A proline in a loop near the N terminus marks this site on dTDP-4-dehydrorhamnose 3,5-epimerase, an enzyme from Pseudomonadota. Its ring offers a compact nonpolar surface for a binder to grip. The binder here is a nanobody, and both chains are numbered sequentially, without an antibody numbering scheme. All structures and binding effects described come from computation rather than measurement.

Target sequence: MNLTPTPLPGVMVVTSRPHTDPRGSFARLFCERELAGVLDGRRIVQINHSRTAAVGALRGMHFQRAPHAEMKLVRCLSGRVWDVAVDLRADSPTFLQWHAEELTPDNQRMLLIPEGCAHGFQVLAPNSELLYLHTACYTPEAEGGVRHDDPALGIRWPLPVMDLSPRDRSHPLIDDQFGRAP

Starting nanobody: QVQLQESGGGLVQAGGSLRLSCATSTHISDNLIVAWFRQAPGKEREFVAVLYVRNGRTDYANSVKNRFTISRDNAKNTVYLQMNSLKPEDTAVYYCAAILLDSGKPFGDSGYNWGQGTQVTVSS

Predicted structure:
Amino acid sequence: MNLTPTPLPGVMVVTSRPHTDPRGSFARLFCERELAGVLDGRRIVQINHSRTAAVGALRGMHFQRAPHAEMKLVRCLSGRVWDVAVDLRADSPTFLQWHAEELTPDNQRMLLIPEGCAHGFQVLAPNSELLYLHTACYTPEAEGGVRHDDPALGIRWPLPVMDLSPRDRSHPLIDDQFGRAP
Amino acid sequence: QVQLQESGGGLVQAGGSLRLSCATSTHISDNLIVAWFRQAPGKEREFVAVLYVRNGRTDYANSVKNRFTISRDNAKNTVYLQMNSLKPEDTAVYYCAAILLDSGKPFGDSGYNWGQGTQVTVSS
Repeated sequence: MNLTPTPLPGVMVVTSRPHTDPRGSFARLFCERELAGVLDGRRIVQINHSRTAAVGALRGMHFQRAPHAEMKLVRCLSGRVWDVAVDLRADSPTFLQWHAEELTPDNQRMLLIPEGCAHGFQVLAPNSELLYLHTACYTPEAEGGVRHDDPALGIRWPLPVMDLSPRDRSHPLIDDQFGRAP
Repeated sequence: QVQLQESGGGLVQAGGSLRLSCATSTHISDNLIVAWFRQAPGKEREFVAVLYVRNGRTDYANSVKNRFTISRDNAKNTVYLQMNSLKPEDTAVYYCAAILLDSGKPFGDSGYNWGQGTQVTVSS
């Protein structure tokens, strides 16, 4: 697997190299040894799968608070998504900046999103399916979020937003107090 | 558009050192992110090192950690890769790449400006 940095420190693109023959293909989606440097002692403790039906549907922007903060690795198994990380680390050179990757089965990309970043995505093809690898278990009392349309972030979404959940409509806007935590 | 020119490649014995340079066409501004990649024959291009100019943060591929150092000289508009304790496995064409932080570009395989590359050959 190849690792490529993004403009956001610690946010990485992991690209698999399928082996192809007349029967089809075989690809390594995760390898603890190949990823040891970026995992840095973290372990995958939870794996999730999502299917999102409608083009333009958006989920995000989500994170978990310390001590339940997580690294997340996100891959598209079917369809196509615009996958976005937002840097919410107050001491980062890229605080409040975002980075997006198009994830498809064919491009074999996985977005690695470290602790302190928020994640969201928009569906670009119907019935898109994502695979999530998590370094912390889902902890509802630690959930946080920011608005996908917060002017402080300026995220460019490729399509009009569809099927935004009531929860994702209710995330707070970023103000002066956000990101001042030590 | 930032233009990049690599230099300093060559033939070196295993255990030796080499310093690569990446000259940029513009001043090294705080918004610049500069990375080194390498490509061995028959392999895909792989990440080596990255410098975030704004706060000086560096990150390295595990295979080169503690042997390679990325740095800059703003007066010369140049980013360096100091390569120590070289191994035959380090033989590759080395590319520098740069992107501006505020470009708004979605990152993909074409998101970086790339140099032409410089050959490094490590013999036993």

At the start, the binder's Ile33 and Phe107 touch that proline, target Pro7. Binder Tyr52 hydrogen-bonds to the backbone of target Thr6, while Phe37, Phe47 and Val50 of the binder gather around target Pro5. Every substitution is made in the binder, and each trial is compared with the best design so far.

## Trial 1: positions 108 and 109

G108T+D109N, in CDR3, is predicted to be tolerated, with about the same binding. Gly108 only grazes target Glu101, whereas threonine reaches target Arg156. Asp109 forms a salt bridge with target Arg109, which neutral asparagine gives up for a faint contact with target His99. Gain and loss may cancel, or neither may matter much. The starting design stays.

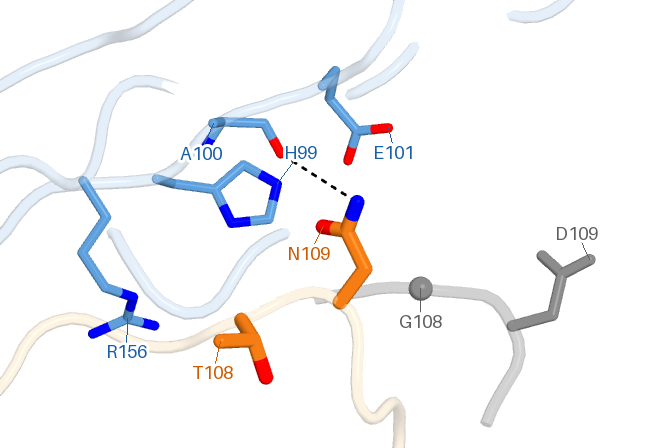
G108T+D109N near target His99, Glu101 and Arg156, with the old binder laid onto the new pose, old side chains gray, new ones orange and target residues blue. These views use one predicted model apiece and draw its polar contacts as dashes; the text goes by what most predictions agree on, which may be fewer bonds.

## Trial 2: positions 54 and 108

R54I+G108Y is expected to enhance affinity. In CDR2, isoleucine keeps the contact of Arg54 with target Pro93 but cannot make its hydrogen bond to that residue's backbone. Tyr108 reaches target Trp82, adding aromatic contact where glycine has no side chain. Binder Asn62 also gains a hydrogen bond to the backbone of target Arg33. The new packing may outweigh the lost bond, though neither substitution is tested alone. Both are carried forward.

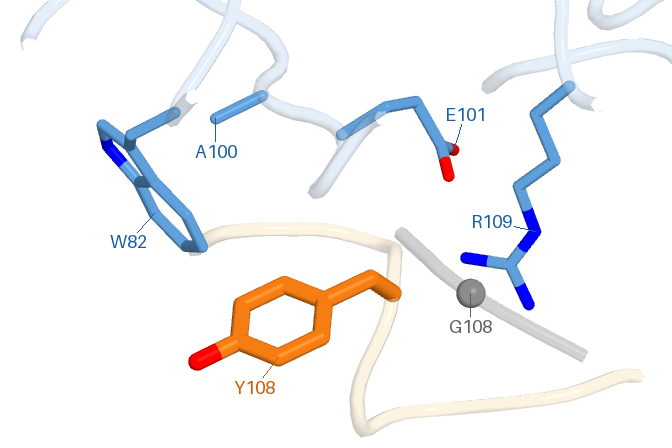
G108Y beside target Trp82, Ala100, Glu101 and Arg109.

## Trial 3: positions 50 and 55

With V50Y+N55S, predicted affinity falls sharply. Val50 rests against target Pro5 and Asn55 against target Pro93, but the variant cannot be placed reliably, so its contacts are unknown. A tyrosine ring may be too large for the space valine fills. The pair is dropped.

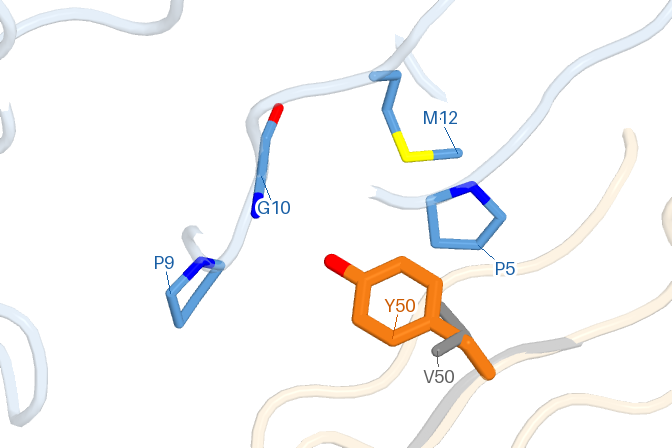
V50Y laid onto the earlier design's pose, near target Pro5, Pro9 and Met12.

## Trial 4: positions 55, 57 and 108

N55Q+R57H+Y108F is expected to be a much weaker binder. Beforehand, Asn55 touches target Pro93, Arg57 lies on target Pro9 near the like-charged target Arg89, and Tyr108 meets target Trp82. Histidine should ease that repulsion and phenylalanine keeps a ring, yet no dependable complex emerges. The earlier contacts do not explain the loss, and all three are discarded.

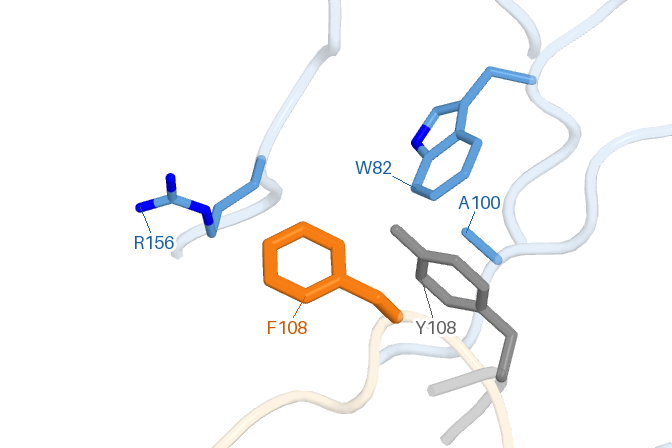
Y108F laid onto the earlier design's pose, with target Trp82, Ala100 and Arg156.

## Trial 5: positions 59 and 106

Computed binding goes down steeply with D59L+P106R. Asp59 only brushes target Gly10, while Pro106 sits against target Trp98. The variant's position is uncertain, but a long, charged arginine in place of proline could disturb how CDR3 settles. Neither change is kept.

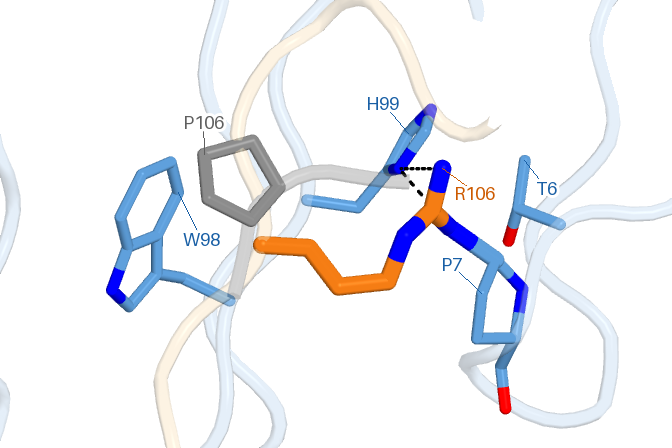
P106R near target Pro7, Trp98 and His99.

## Trial 6: positions 52 and 107

Y52F+F107Y is predicted to be highly damaging. Tyr52 bonds to the backbone of target Thr6 and covers target Leu8 and Pro9, and Phe107 touches target Pro7. No trustworthy arrangement is found after the swap. Removing one hydroxyl probably costs a hydrogen bond, and adding the other may put a polar group against a nonpolar surface. The original rings stay.

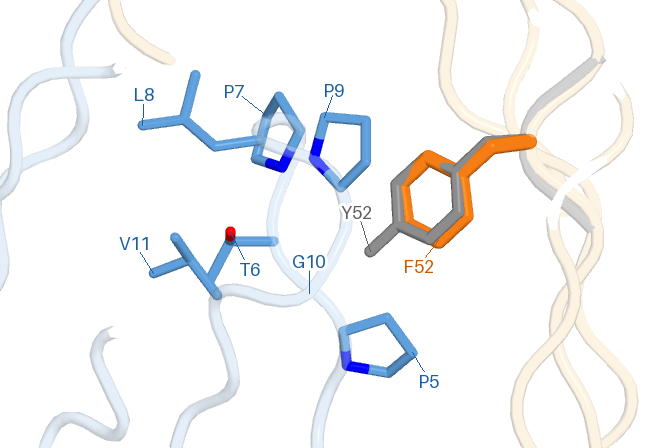
Y52F laid onto the earlier design's pose, along the target segment from Pro5 to Val11.

## Trial 7: positions 106 and 107

P106D+F107M is expected to reduce affinity. It replaces the two rings that meet target Trp98 and Pro7 with a charged side chain and a flexible one. These may fit the nonpolar surfaces less well, although the modelled complex is too uncertain to show it. The pair is set aside.

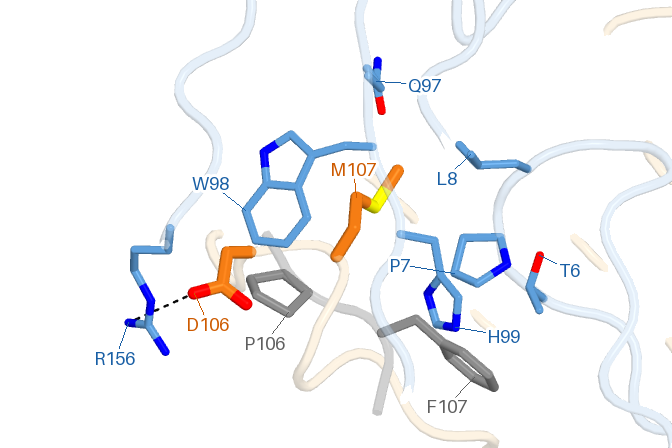
P106D+F107M near target Pro7, Leu8, Gln97 and Trp98.

## Trial 8: positions 56 and 108

Predicted affinity rises greatly with G56D+Y108G. Position 56 makes no consistent target contact as either residue. Restoring Gly108 gives up the contact with target Trp82, but its backbone now hydrogen-bonds to target His99. Binder Phe107 gains contact with target Leu8, and binder Tyr112 with target Thr4, while some framework contacts disappear.

Removing the ring may let CDR3 approach the target strand more closely, which would mean that Tyr108 was a passenger in trial 2. An indirect effect of Asp56 is also possible. This becomes the best design so far.

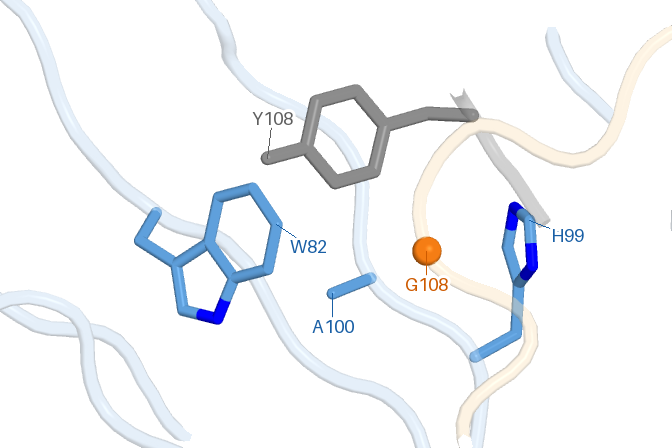
Y108G beside target Trp82, His99 and Ala100, with the old binder laid onto the new pose.

## Trial 9: positions 33 and 54

With I33Y+I54L, computed binding goes down markedly. Ile33, in CDR1, touches target Pro7, and Ile54 touches target Pro93. The variant finds no convincing placement. Leucine is the milder change, so crowding by tyrosine is the likelier cause, though unproven. Both isoleucines are retained.

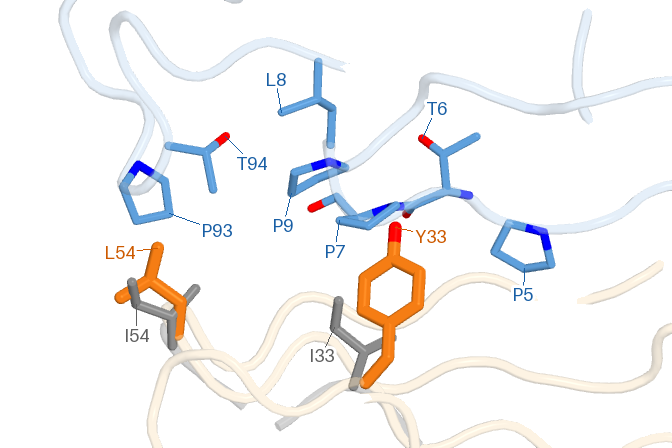
I33Y+I54L laid onto the earlier design's pose, near target Pro7, Pro93 and Thr94.

## Trial 10: positions 107 and 112

F107L+Y112D is expected to be a far weaker binder. Phe107 spans target Pro7, Leu8 and Gln97, while Tyr112 lies against target Thr4 and bonds to the backbone of target Pro5. In the variant the nanobody shifts: Leu107 moves to target Pro5, making a backbone hydrogen bond there, and Asp112 has no lasting contact. Binder Gly108 loses its bond to target His99. The two rings seem to help hold CDR3 in register, and the changes are rejected.

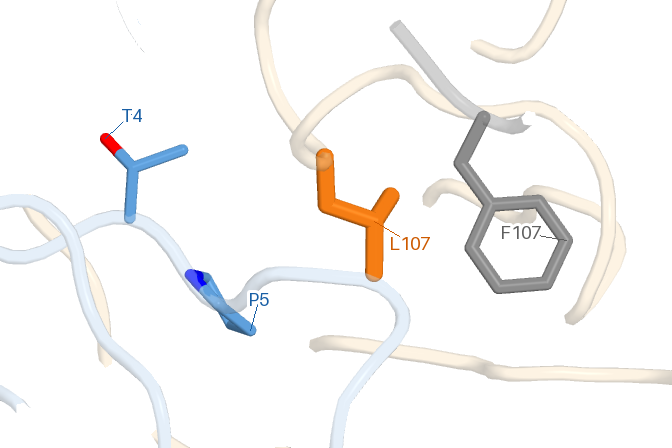
F107L beside target Thr4 and Pro5, with the old binder laid onto the new pose.

## Trial 11: positions 107, 110 and 112

F107L+S110R+Y112L is predicted to be severely damaging. The same two rings are removed, and Ser110, which skims target Pro7, becomes a bulky cation. No reliable complex results. Leucine is hydrophobic but has neither a flat face nor a hydroxyl, so it may be a poor stand-in for Tyr112. None of the three is adopted.

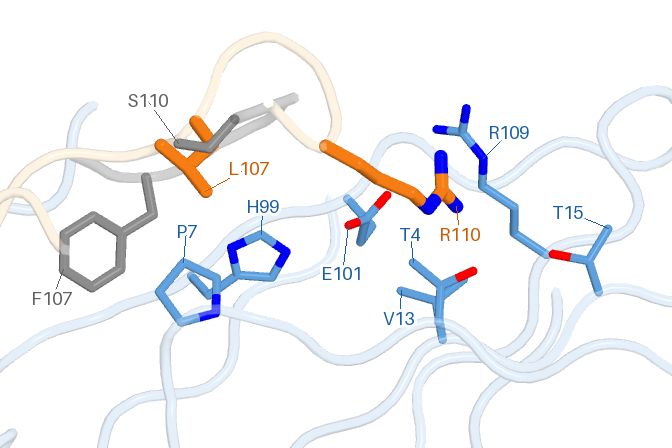
F107L+S110R near target Thr4, Pro7, His99 and Arg109.

## Trial 12: positions 54 and 55

Predicted affinity rises with I54R+N55G. The restored Arg54 touches target Pro93 as isoleucine does, while Gly55 retains only a trace of asparagine's contact with it. Binder Arg57 is no longer close to target Arg89. Glycine may let the CDR2 turn relax and relieve that repulsion, although the effects of the two substitutions cannot be separated. Both are carried forward.

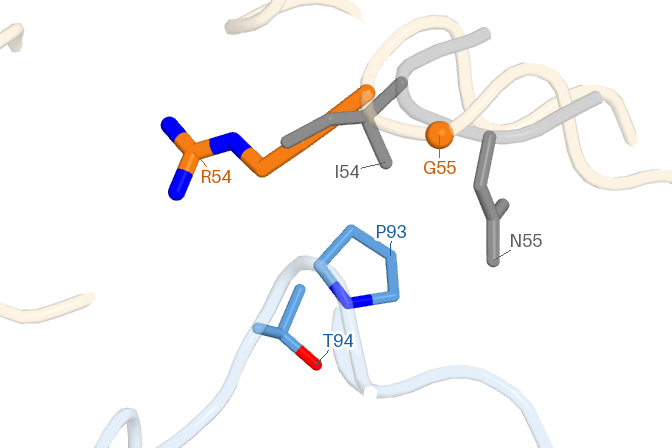
I54R+N55G beside target Pro93 and Thr94.

## Trial 13: positions 52 and 112

Y52W+Y112R is expected to reduce affinity greatly. Tyr52 now covers target Pro7 through Pro9, and the two tyrosines bond to the target backbone at Thr6 and Pro5, respectively. The variant's placement is unresolved. Tryptophan and arginine can both donate hydrogen bonds, but probably not with a tyrosine's geometry. The tyrosines stay.

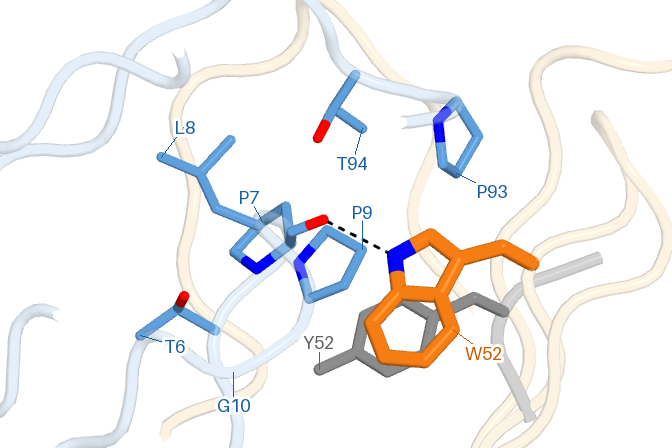
Y52W near target Thr6, Pro7, Leu8 and Pro9.

## Trial 14: positions 107 and 112

For F107V+Y112L, computed binding goes down a long way. Phe107 here reaches target Pro7, Leu8, Thr94 and Gln97, and Tyr112 still holds target Thr4 and Pro5. No credible complex is obtained, plausibly because smaller aliphatic side chains cannot span these surfaces. The best design so far is unchanged.

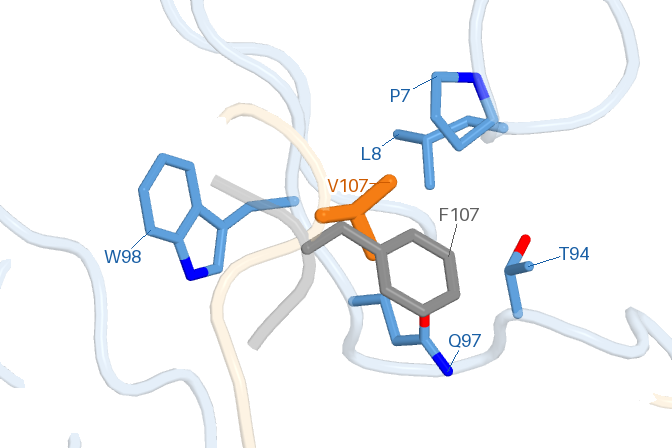
F107V near target Pro7, Leu8, Thr94 and Gln97.

## Trial 15: positions 106, 107 and 108

P106G+F107W+G108A is expected to be a stronger binder. Gly106 keeps little of proline's contact with target Trp98. Trp107 still meets target Pro7 and Gln97, and its backbone takes over the hydrogen bonds that Gly108 had made with target Trp98, His99 and Ala100. Ala108 now touches target Trp82.

New hydrogen bonds also link binder Arg54 and Gly104 to target Gln97, and the backbone of binder Lys105 to target Trp98. Glycine's flexibility may let CDR3 slide by one residue and pair more fully with the target strand. The three are kept as a set.

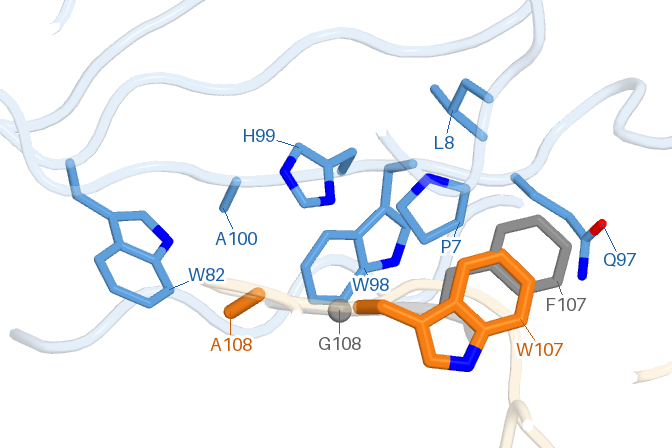
F107W+G108A among target Pro7, Trp82 and the stretch from Gln97 to Ala100.

## Trial 16: positions 57 and 106

Predicted affinity falls substantially with R57W+G106Y. Arg57 touches target Pro93, whereas tryptophan lies on target Pro9. Tyr106 loses even glycine's light contact with target Trp98 and Arg156. The hydrogen bonds just gained by binder Arg54, Gly104 and Lys105 vanish, suggesting that the added bulk disturbs the loops. The pair is not kept.

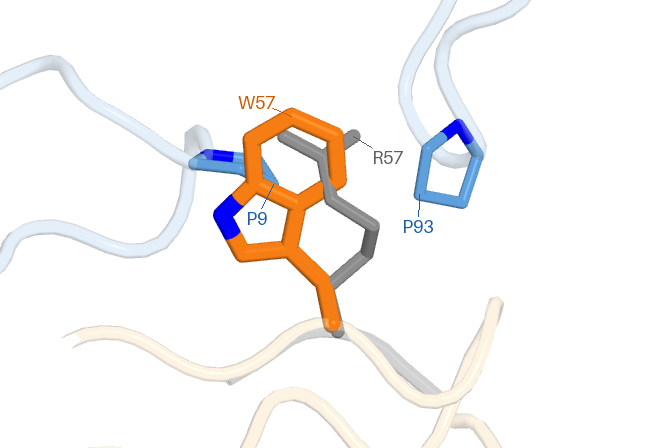
R57W with target Pro9 and Pro93.

## Trial 17: positions 106 and 108

G106R+A108I is predicted to be strongly damaging. Arg106 makes fuller contact with target Trp98 than glycine does, but Ile108 leaves the alanine's place on target Trp82 and only grazes target Trp98. Binder Gly104 loses its bond to target Gln97, and binder Lys105 lets go of target Pro151 and Leu153. One improved side-chain contact apparently cannot pay for a displaced loop. Both changes are discarded.

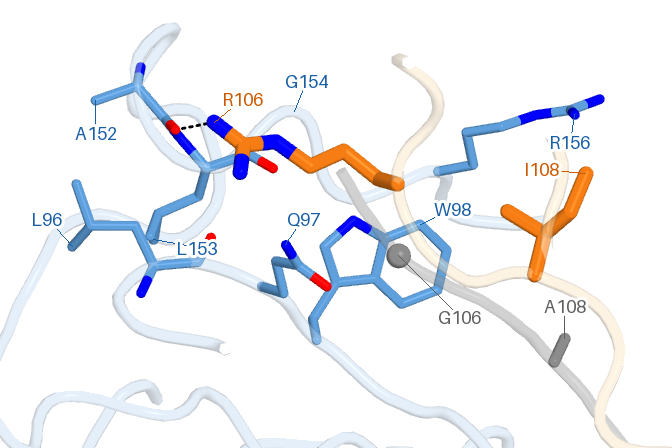
G106R+A108I near target Gln97, Trp98, Leu153 and Arg156.

## What this target wants

The best design overall comes from trial 15 and differs from the start by N55G+G56D+P106G+F107W+G108A. It is predicted to bind far better than the starting nanobody, and its interface is modelled with confidence.

Final nanobody: QVQLQESGGGLVQAGGSLRLSCATSTHISDNLIVAWFRQAPGKEREFVAVLYVRGDRTDYANSVKNRFTISRDNAKNTVYLQMNSLKPEDTAVYYCAAILLDSGKGWADSGYNWGQGTQVTVSS

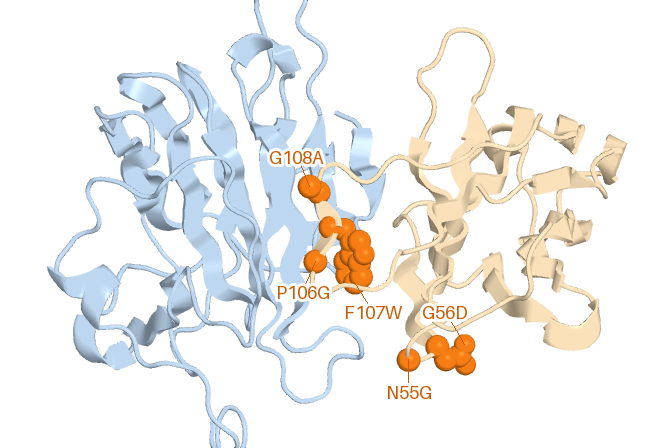
The whole final complex, with the target pale blue, the binder pale orange and side chains that differ from the start as orange spheres.

The predictions favor a binder that wraps the target's proline-rich segment, Thr4 to Pro9, in nonpolar and aromatic side chains. That means compact residues at binder positions 33 and 50, a large ring without a hydroxyl at 107, and tyrosines at 52 and 112 that also hydrogen-bond to the target backbone.

They also favor CDR3 pairing its backbone with target Gln97 to Ala100. In the best design, glycine at binder position 106 and alanine at 108 appear to leave room for this. In CDR2, arginines at 54 and 57 meet target Pro93, with glycine at 55. At the edges, binder Glu44 and Asp109 form salt bridges with target Arg17 and Arg109, though the latter may be dispensable.

The predictions disfavor variants that replace either tyrosine, put an aliphatic residue at 107, add a ring at 33 or 50, or place a bulky or charged residue at 106. Since substitutions always came in groups, these preferences are inferences, best supported at 106, 107 and 112, where several replacements point the same way.